Substitutions in a minibinder against a Pseudomonas GNAT family N-acetyltransferase

Target, a GNAT family N-acetyltransferase from Pseudomonas: MRYTPMDLSLRPPIASDYAVIAHWLPDAAACLRWAGDRLSFPFLPHELADRLQIADSQSVCLAMGSAPPVAFAQFWTVITGSVHLGRIIVSASVRGQGVGEVLVRQLIRAAIEATGAERLTLRVYSDNLAAIALYRKFGFVTLDAQSNAQVLFMQADAPIAAAKTT

Starting binder: DDDDDFDDDDFQDELEKLMKKVKKAMKKRKKKGKKAGADDQAAVVADVLKSQDGDNARFYRYDLQQLLKNPELYADFRRRR

Structure prediction before any mutation:
Amino acid sequence: MRYTPMDLSLRPPIASDYAVIAHWLPDAAACLRWAGDRLSFPFLPHELADRLQIADSQSVCLAMGSAPPVAFAQFWTVITGSVHLGRIIVSASVRGQGVGEVLVRQLIRAAIEATGAERLTLRVYSDNLAAIALYRKFGFVTLDAQSNAQVLFMQADAPIAAAKTT
Amino acid sequence: DDDDDFDDDDFQDELEKLMKKVKKAMKKRKKKGKKAGADDQAAVVADVLKSQDGDNARFYRYDLQQLLKNPELYADFRRRR
């Protein structure tokens, strides 16, 4: 099936989506990088939804209609006024096709609409140059005092990020 | 894995744990008769973060400063937990 990025939209996950997402995580290193200590490899696909639970979080899949998802993310309020974007992953089968940009554009909109936050935050591995460049396109900036050598802490002003999604 | 992000599952739990340490350190400074201005709050946050094992505690600097500066925001944070 050929996808065009314009045909993809966010939707809430359904149970069968987690079996698809589980296949995107081929080893313990991938799990640790994406989900930290919350997810031990190997895991049963039906355990994934429970393992990813964060209080007051929302999970979203990027898909064309009822087709299997090609990306996943979560967002949650940390302190009132701030929303954190996390657990962002794109299927390896569609990488390099602009899917990450579609995901981040729609994720920013969804997070702001759901929470009314004025500030978005995320963390990204410092070696993920493609993701860092993408986040900068949407107005995220690195906070050096909150980053370390391995992980950048980035934030965006919600009205600015929202304007860049149009 | 260009689209992978760092996991922060324990963000709220770690933030609350650090905030308790910051509040305890602020009480110590008050007992020593030191002034509790905005510069003192930032210094206490910095000292607490430096005392943590590893370098990941710095992720919480902004949120700690906001919670310490805004008691109503901290009360809201605790209610949400």

None of these binders was made or assayed; all structures and effects on binding are predictions.

Step 1 combined D3F, D9E and Y60S, and the variant was dropped, with far worse predicted binding. In the starting binder, loop residue D3 lay against target V90, D9 formed salt bridges with target R38 and R87, and Y60 in helix 3 grazed target R123. The variant could not be placed reliably on the target, and the loss could not be assigned to any one substitution.

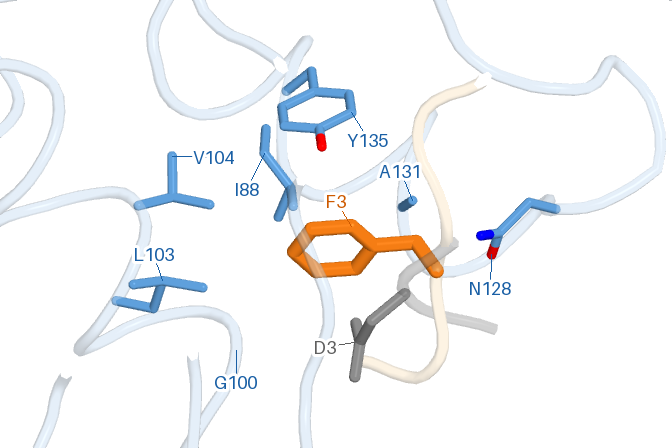
D3F near target I88, L103 and Y135, with the old side chain in gray, the new one in orange and target residues in blue. The close-ups each come from a single predicted structure, whose polar contacts are dashed; only those that persist from model to model count as bonds in the text.

Step 2 tried R58V, which in the modelled complex appeared to be a much weaker binder. From helix 3, R58 had hydrogen-bonded to the backbone of target A145 and S147 and rested against Q146. Valine is short, has no side-chain hydrogen-bond donor and is less suited to a helix, any of which might explain why no dependable binding mode emerged.

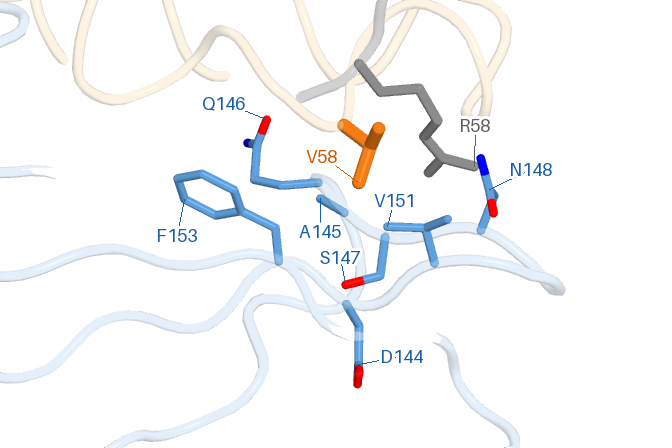
R58V beside target A145, Q146 and S147.

When step 3 introduced L15M and N56S, predicted binding fell sharply. Binder L15 in helix 1 had only brushed target V78 and I79, while N56 in helix 3 had hydrogen-bonded to target N148. The variant's placement was uncertain. Serine may have been too short to reach N148, but the methionine could also have been responsible.

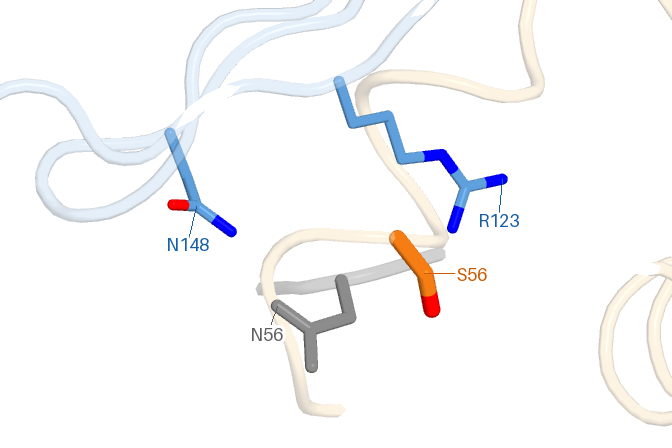
N56S with target R123 and N148, the variant overlaid on the earlier pose.

In step 4, Q12G made predicted binding no different, and it was not kept. The helix 1 glutamine had hydrogen-bonded to the backbone of target T77, whereas glycine only skimmed target V78. Binder L15 and F77 gained contacts with target I79 and V78, while binder Q66 and L73 lost theirs with target I79 and T80. These shifts may have evened out.

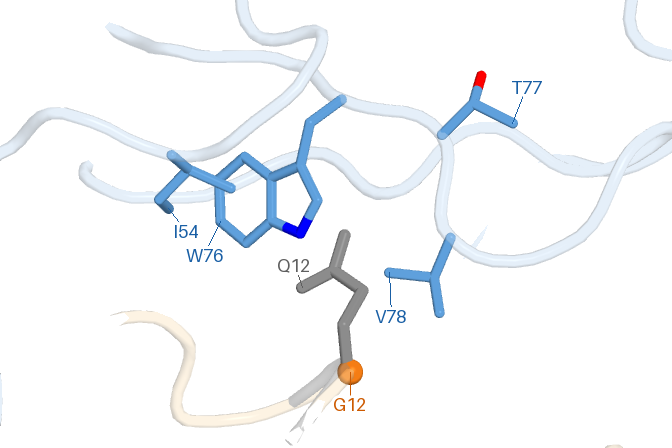
Q12G near target T77 and V78.

Step 5, D9G, was a predicted improvement in binding and became the best design so far. Binder D9 gave up its salt bridges with target R38 and R87, leaving glycine in slight contact with those arginines and I54. The lost contacts do not explain the gain. Possibly glycine let the loop bend more comfortably, or eased repulsion within the binder's run of aspartates.

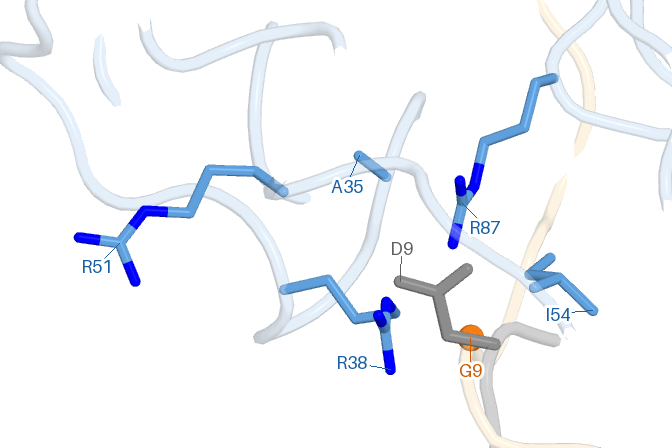
D9G with target R38, I54 and R87.

Step 6 added D2R, D4K and F6P, a variant predicted to bind better and kept as the best design so far. Binder D2 and D4 had made hydrogen bonds involving the backbone, with target G100 and N128 respectively; R2 had no lasting contact, and K4 only brushed target D37 and Y125. P6 retained phenylalanine's contacts with target R123, Y125 and V151, lost V124 and added a backbone hydrogen bond to R123. Binder D7 also gained a backbone hydrogen bond to target R87, and F11 reached target W76. Proline may have stiffened the loop, but the three substitutions were not separated.

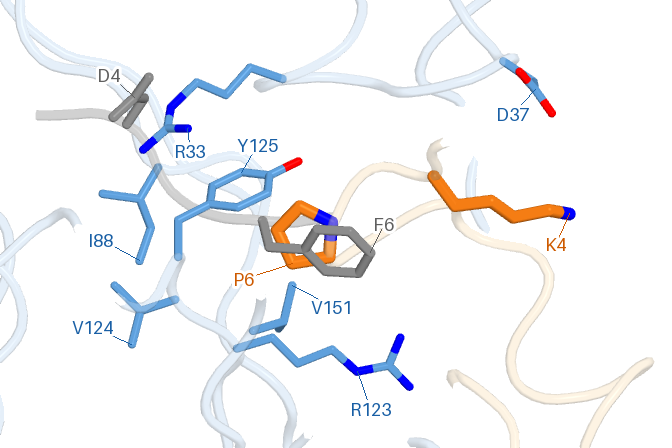
F6P and D4K near target D37, R123, Y125 and V151.

Step 7 brought in F11M and Y62D, which together gave a seemingly stronger binder in the model and were carried forward. In helix 1, M11 touched the same target residues as F11, namely W76, V78, H84 and R123, a patch that suits a flexible nonpolar chain. In helix 3, D62 lost tyrosine's contact with target R119 but kept the backbone hydrogen bond to Q146 and now lay against that residue.

The binder's loop also shifted. P6 and D7 lost their backbone hydrogen bonds, D7 gained a salt bridge with target R87, and D8 settled against target W76 and hydrogen-bonded to H84. This rearrangement may have helped, though neither substitution could be credited alone.

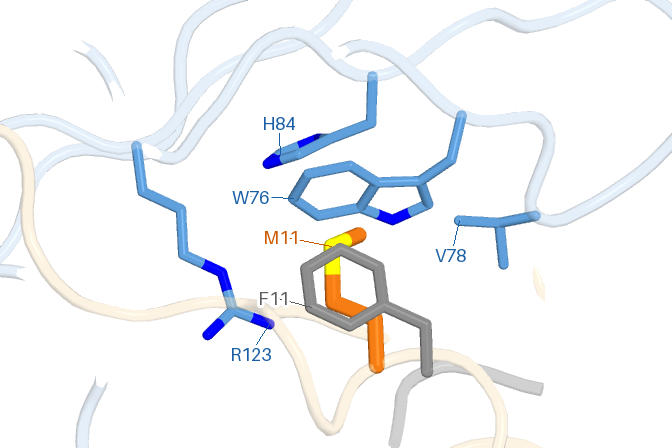
F11M among target W76, V78, H84 and R123.

With Q12G and D63G in step 8, predicted binding went down steeply from the best design so far. Binder Q12 had been hydrogen-bonding to the backbone of target A55 and T77 and touching V78, while D63 in helix 3 lay against target I79. The variant had no convincing position on the target. Q12G had been tolerated in an earlier design, which cast suspicion on D63G, although Q12 had since acquired more contacts.

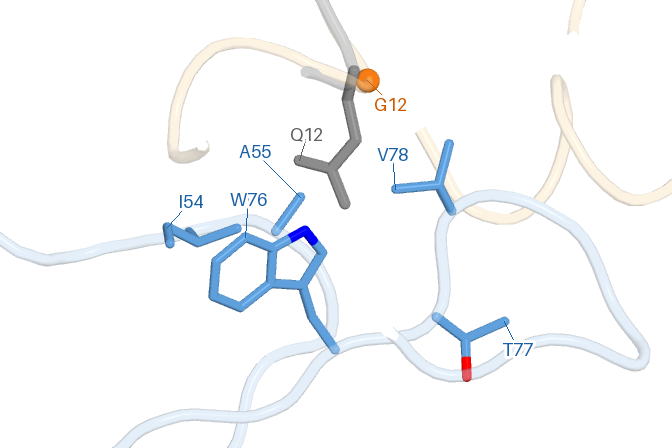
Q12G near target A55, T77 and V78.

Step 9, Q66E, left predicted binding about the same and was not adopted. Both side chains rested against target I79 from helix 3. Their similar shape probably mattered more to this contact than their charge.

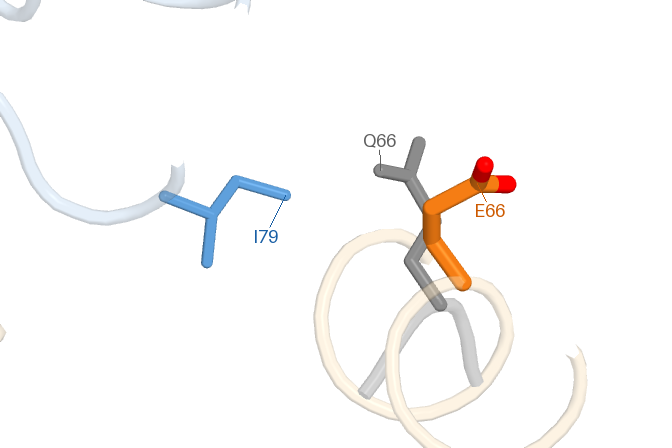
Q66E beside target I79.

Step 10 paired R58V with Q66E, a large predicted setback relative to the best design so far. Binder R58 had lain along target Q146, S147 and N148, hydrogen-bonding to the S147 backbone, and Q66 had touched target I79. No trustworthy complex was obtained. Since Q66E alone had been neutral and R58V alone damaging, the valine was the likely cause.

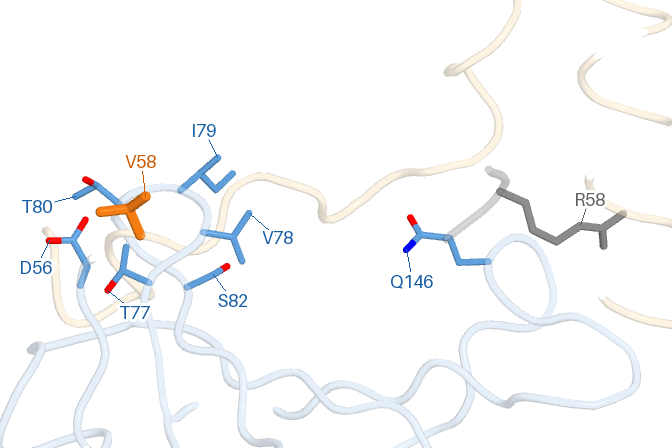
R58V overlaid on the earlier pose, with target T77, V78, I79 and Q146.

Step 11 tried D5P, which brought neither gain nor loss in predicted binding and was set aside. In the binder's opening loop, D5 had grazed target R33 and Y125, whereas proline sat against target L32 and Y125. Its ring suited these largely nonpolar neighbors, but the closer contact gave no evident benefit.

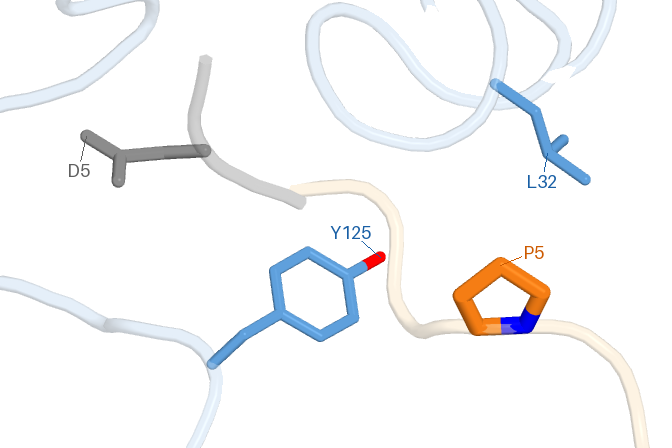
D5P with target L32 and Y125, the previous binder overlaid on the new pose.

The step 12 variant, D3T with K4T, seemed no different as a binder when modelled, and was not retained. Neither original loop residue had a persistent target contact. Both threonines brushed target L32, and T3 also target D37, probably too lightly to matter.

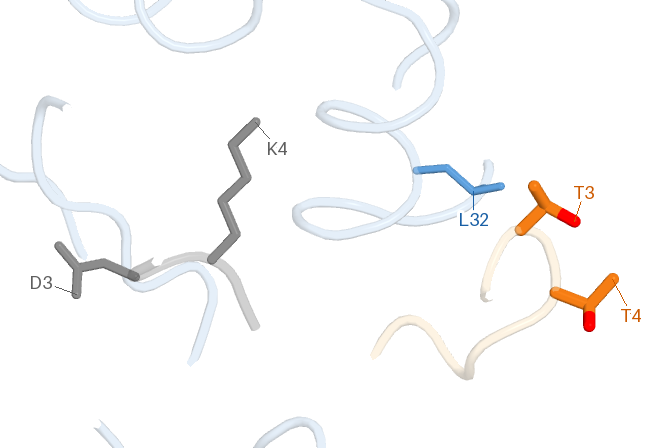
D3T and K4T near target L32, the previous binder overlaid on the new pose.

When step 13 made D1S, predicted binding stayed put, as did the best design so far. Neither aspartate nor serine at the binder's tip held on to the target, so the charge there appeared dispensable.

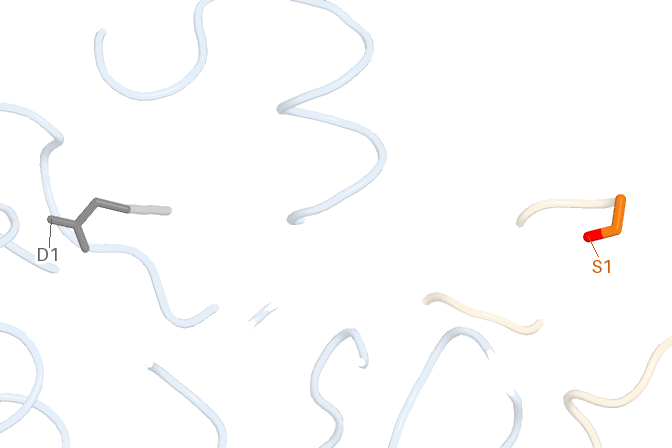
D1S, with the previous binder overlaid on the new pose and no target residue close enough to draw.

In step 14, K4I and R58L made predicted binding much weaker. Binder K4 had no stable contact to lose, but R58 had supplied the hydrogen bond to target S147 and the contacts along Q146 to N148. The variant could not be positioned with any certainty. Leucine suits a helix, so the result hinted that arginine's reach and polar tip were what counted, although K4I may have contributed.

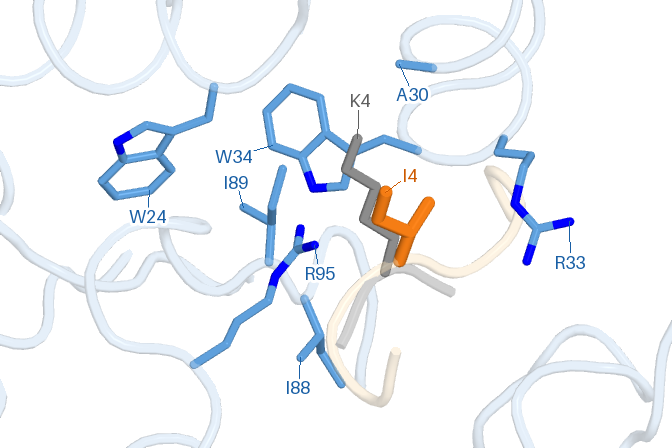
K4I near target A30, R33, W34 and I88.

Step 15, D3S with K50E, was neither an advance nor a retreat in predicted binding, and was not carried forward. The binder's loop position 3 and helix 2 position 50 lacked regular target contact before and after, which probably explains why even a charge reversal was tolerated.

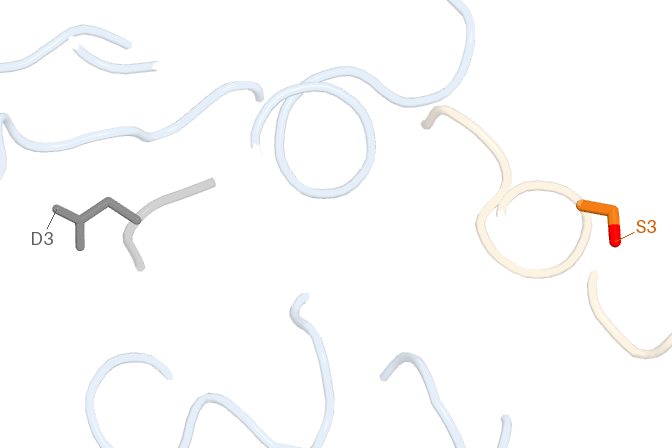
D3S, with the previous binder overlaid on the new pose and no target residue within drawing range.

Step 16 tried A42R, with no predicted gain or loss in binding, and the best design so far stood. Neither side chain at this helix 2 position engaged the target, so the added length and charge apparently found no partner.

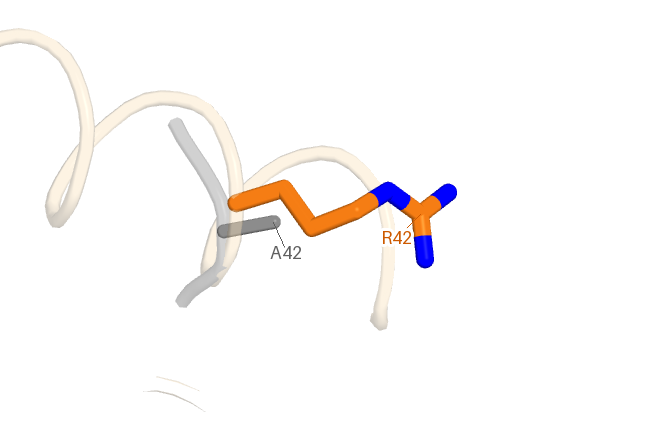
A42R, with no target residue near enough to show.

Step 17 combined R2W and L15F, which modelled as a far weaker binder. Binder R2 had sat near the like-charged target R33, whereas W2 nestled among target I88, V90, G100, N128, A130, A131 and L134. F15 pressed against target I79, which L15 had only grazed along with V78. Binder D3 gained a salt bridge with target R95, and K4 met target A30 and W34.

However, binder M11 lost target V78, Q12 lost its hydrogen bond to target A55, and N56 lost its bond to target N148. One or both aromatic rings may have pulled the binder away from more valuable contacts.

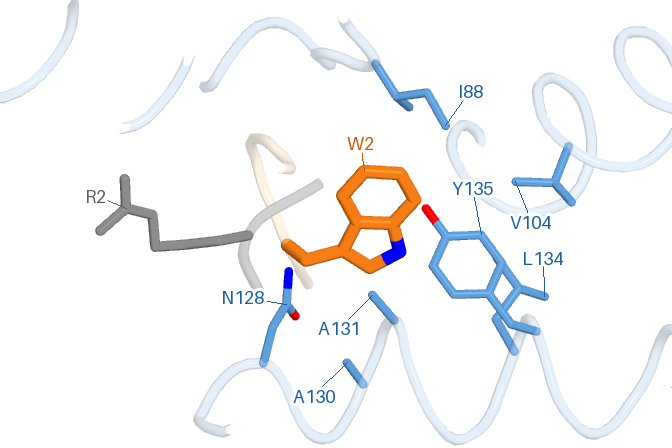
R2W among target I88, N128, A131 and L134.

When step 18 made D63G alone, predicted binding dropped steeply and no reliable pose remained. Binder D63 had rested against target I79. Glycine removed that side chain and may also have loosened helix 3, which carried much of the interface. This substitution could therefore have accounted for the loss in step 8.

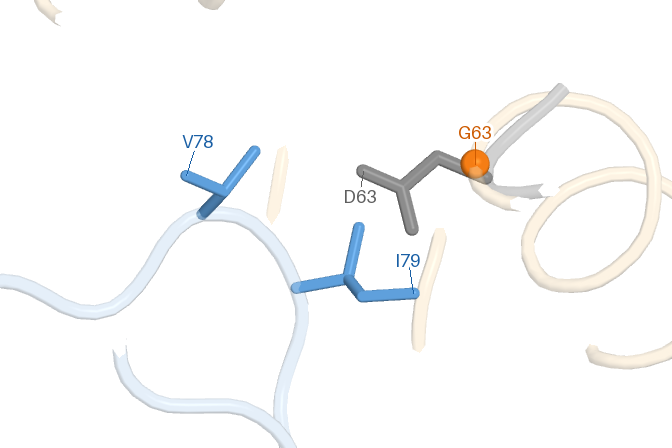
D63G with target V78 and I79, the variant overlaid on the earlier pose.

The best design overall came from step 7 and carried D2R, D4K, F6P, D9G, F11M and Y62D. Its interface was modelled with confidence, and its predicted binding was far better than that of the starting binder.

Final binder: DRDKDPDDGDMQDELEKLMKKVKKAMKKRKKKGKKAGADDQAAVVADVLKSQDGDNARFYRDDLQQLLKNPELYADFRRRR

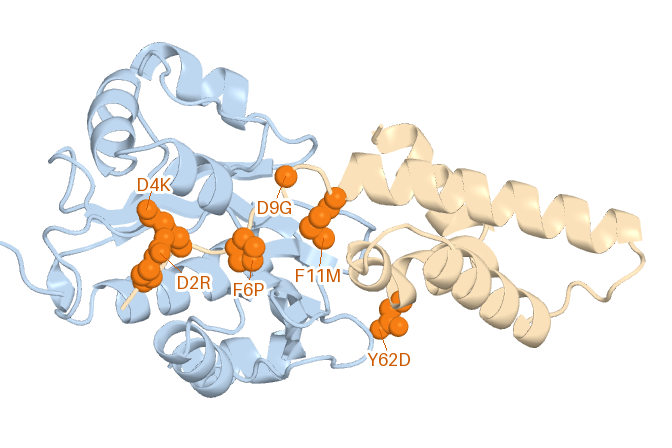
The final complex, with the target in pale blue, the binder in pale orange and the substituted side chains as orange spheres.

The predictions favored an intact helix 3 in the binder, with a long hydrogen-bond donor at position 58, as in R58, along the target's Q146 to N148 loop, and a side chain at 63 against target I79. Binder D55 and N56 supplied polar partners for target N148, and F59 an aromatic ring against target R123, V151 and F153, though none of the three was changed alone. Binder L67, L73, D76 and R80, never varied, covered target D56, T77, I79 and T80.

Near the binder's N terminus, the predictions favored glycine at 9, whose backbone finally hydrogen-bonded to target R38. Aspartates at 7 and 8 met target R87 and H84, and Q12 bonded to the target backbone. P6 against target V151, nonpolar M11 against target W76 and V78, and D62 beside target Q146 were supported only in combination with other substitutions. Binder positions 1, 3, 5, 42, 50 and 66 tolerated some change without benefit. The changes to avoid, by these predictions, were valine and probably leucine at 58, glycine at 63, and the pairing of large aromatics at 2 and 15.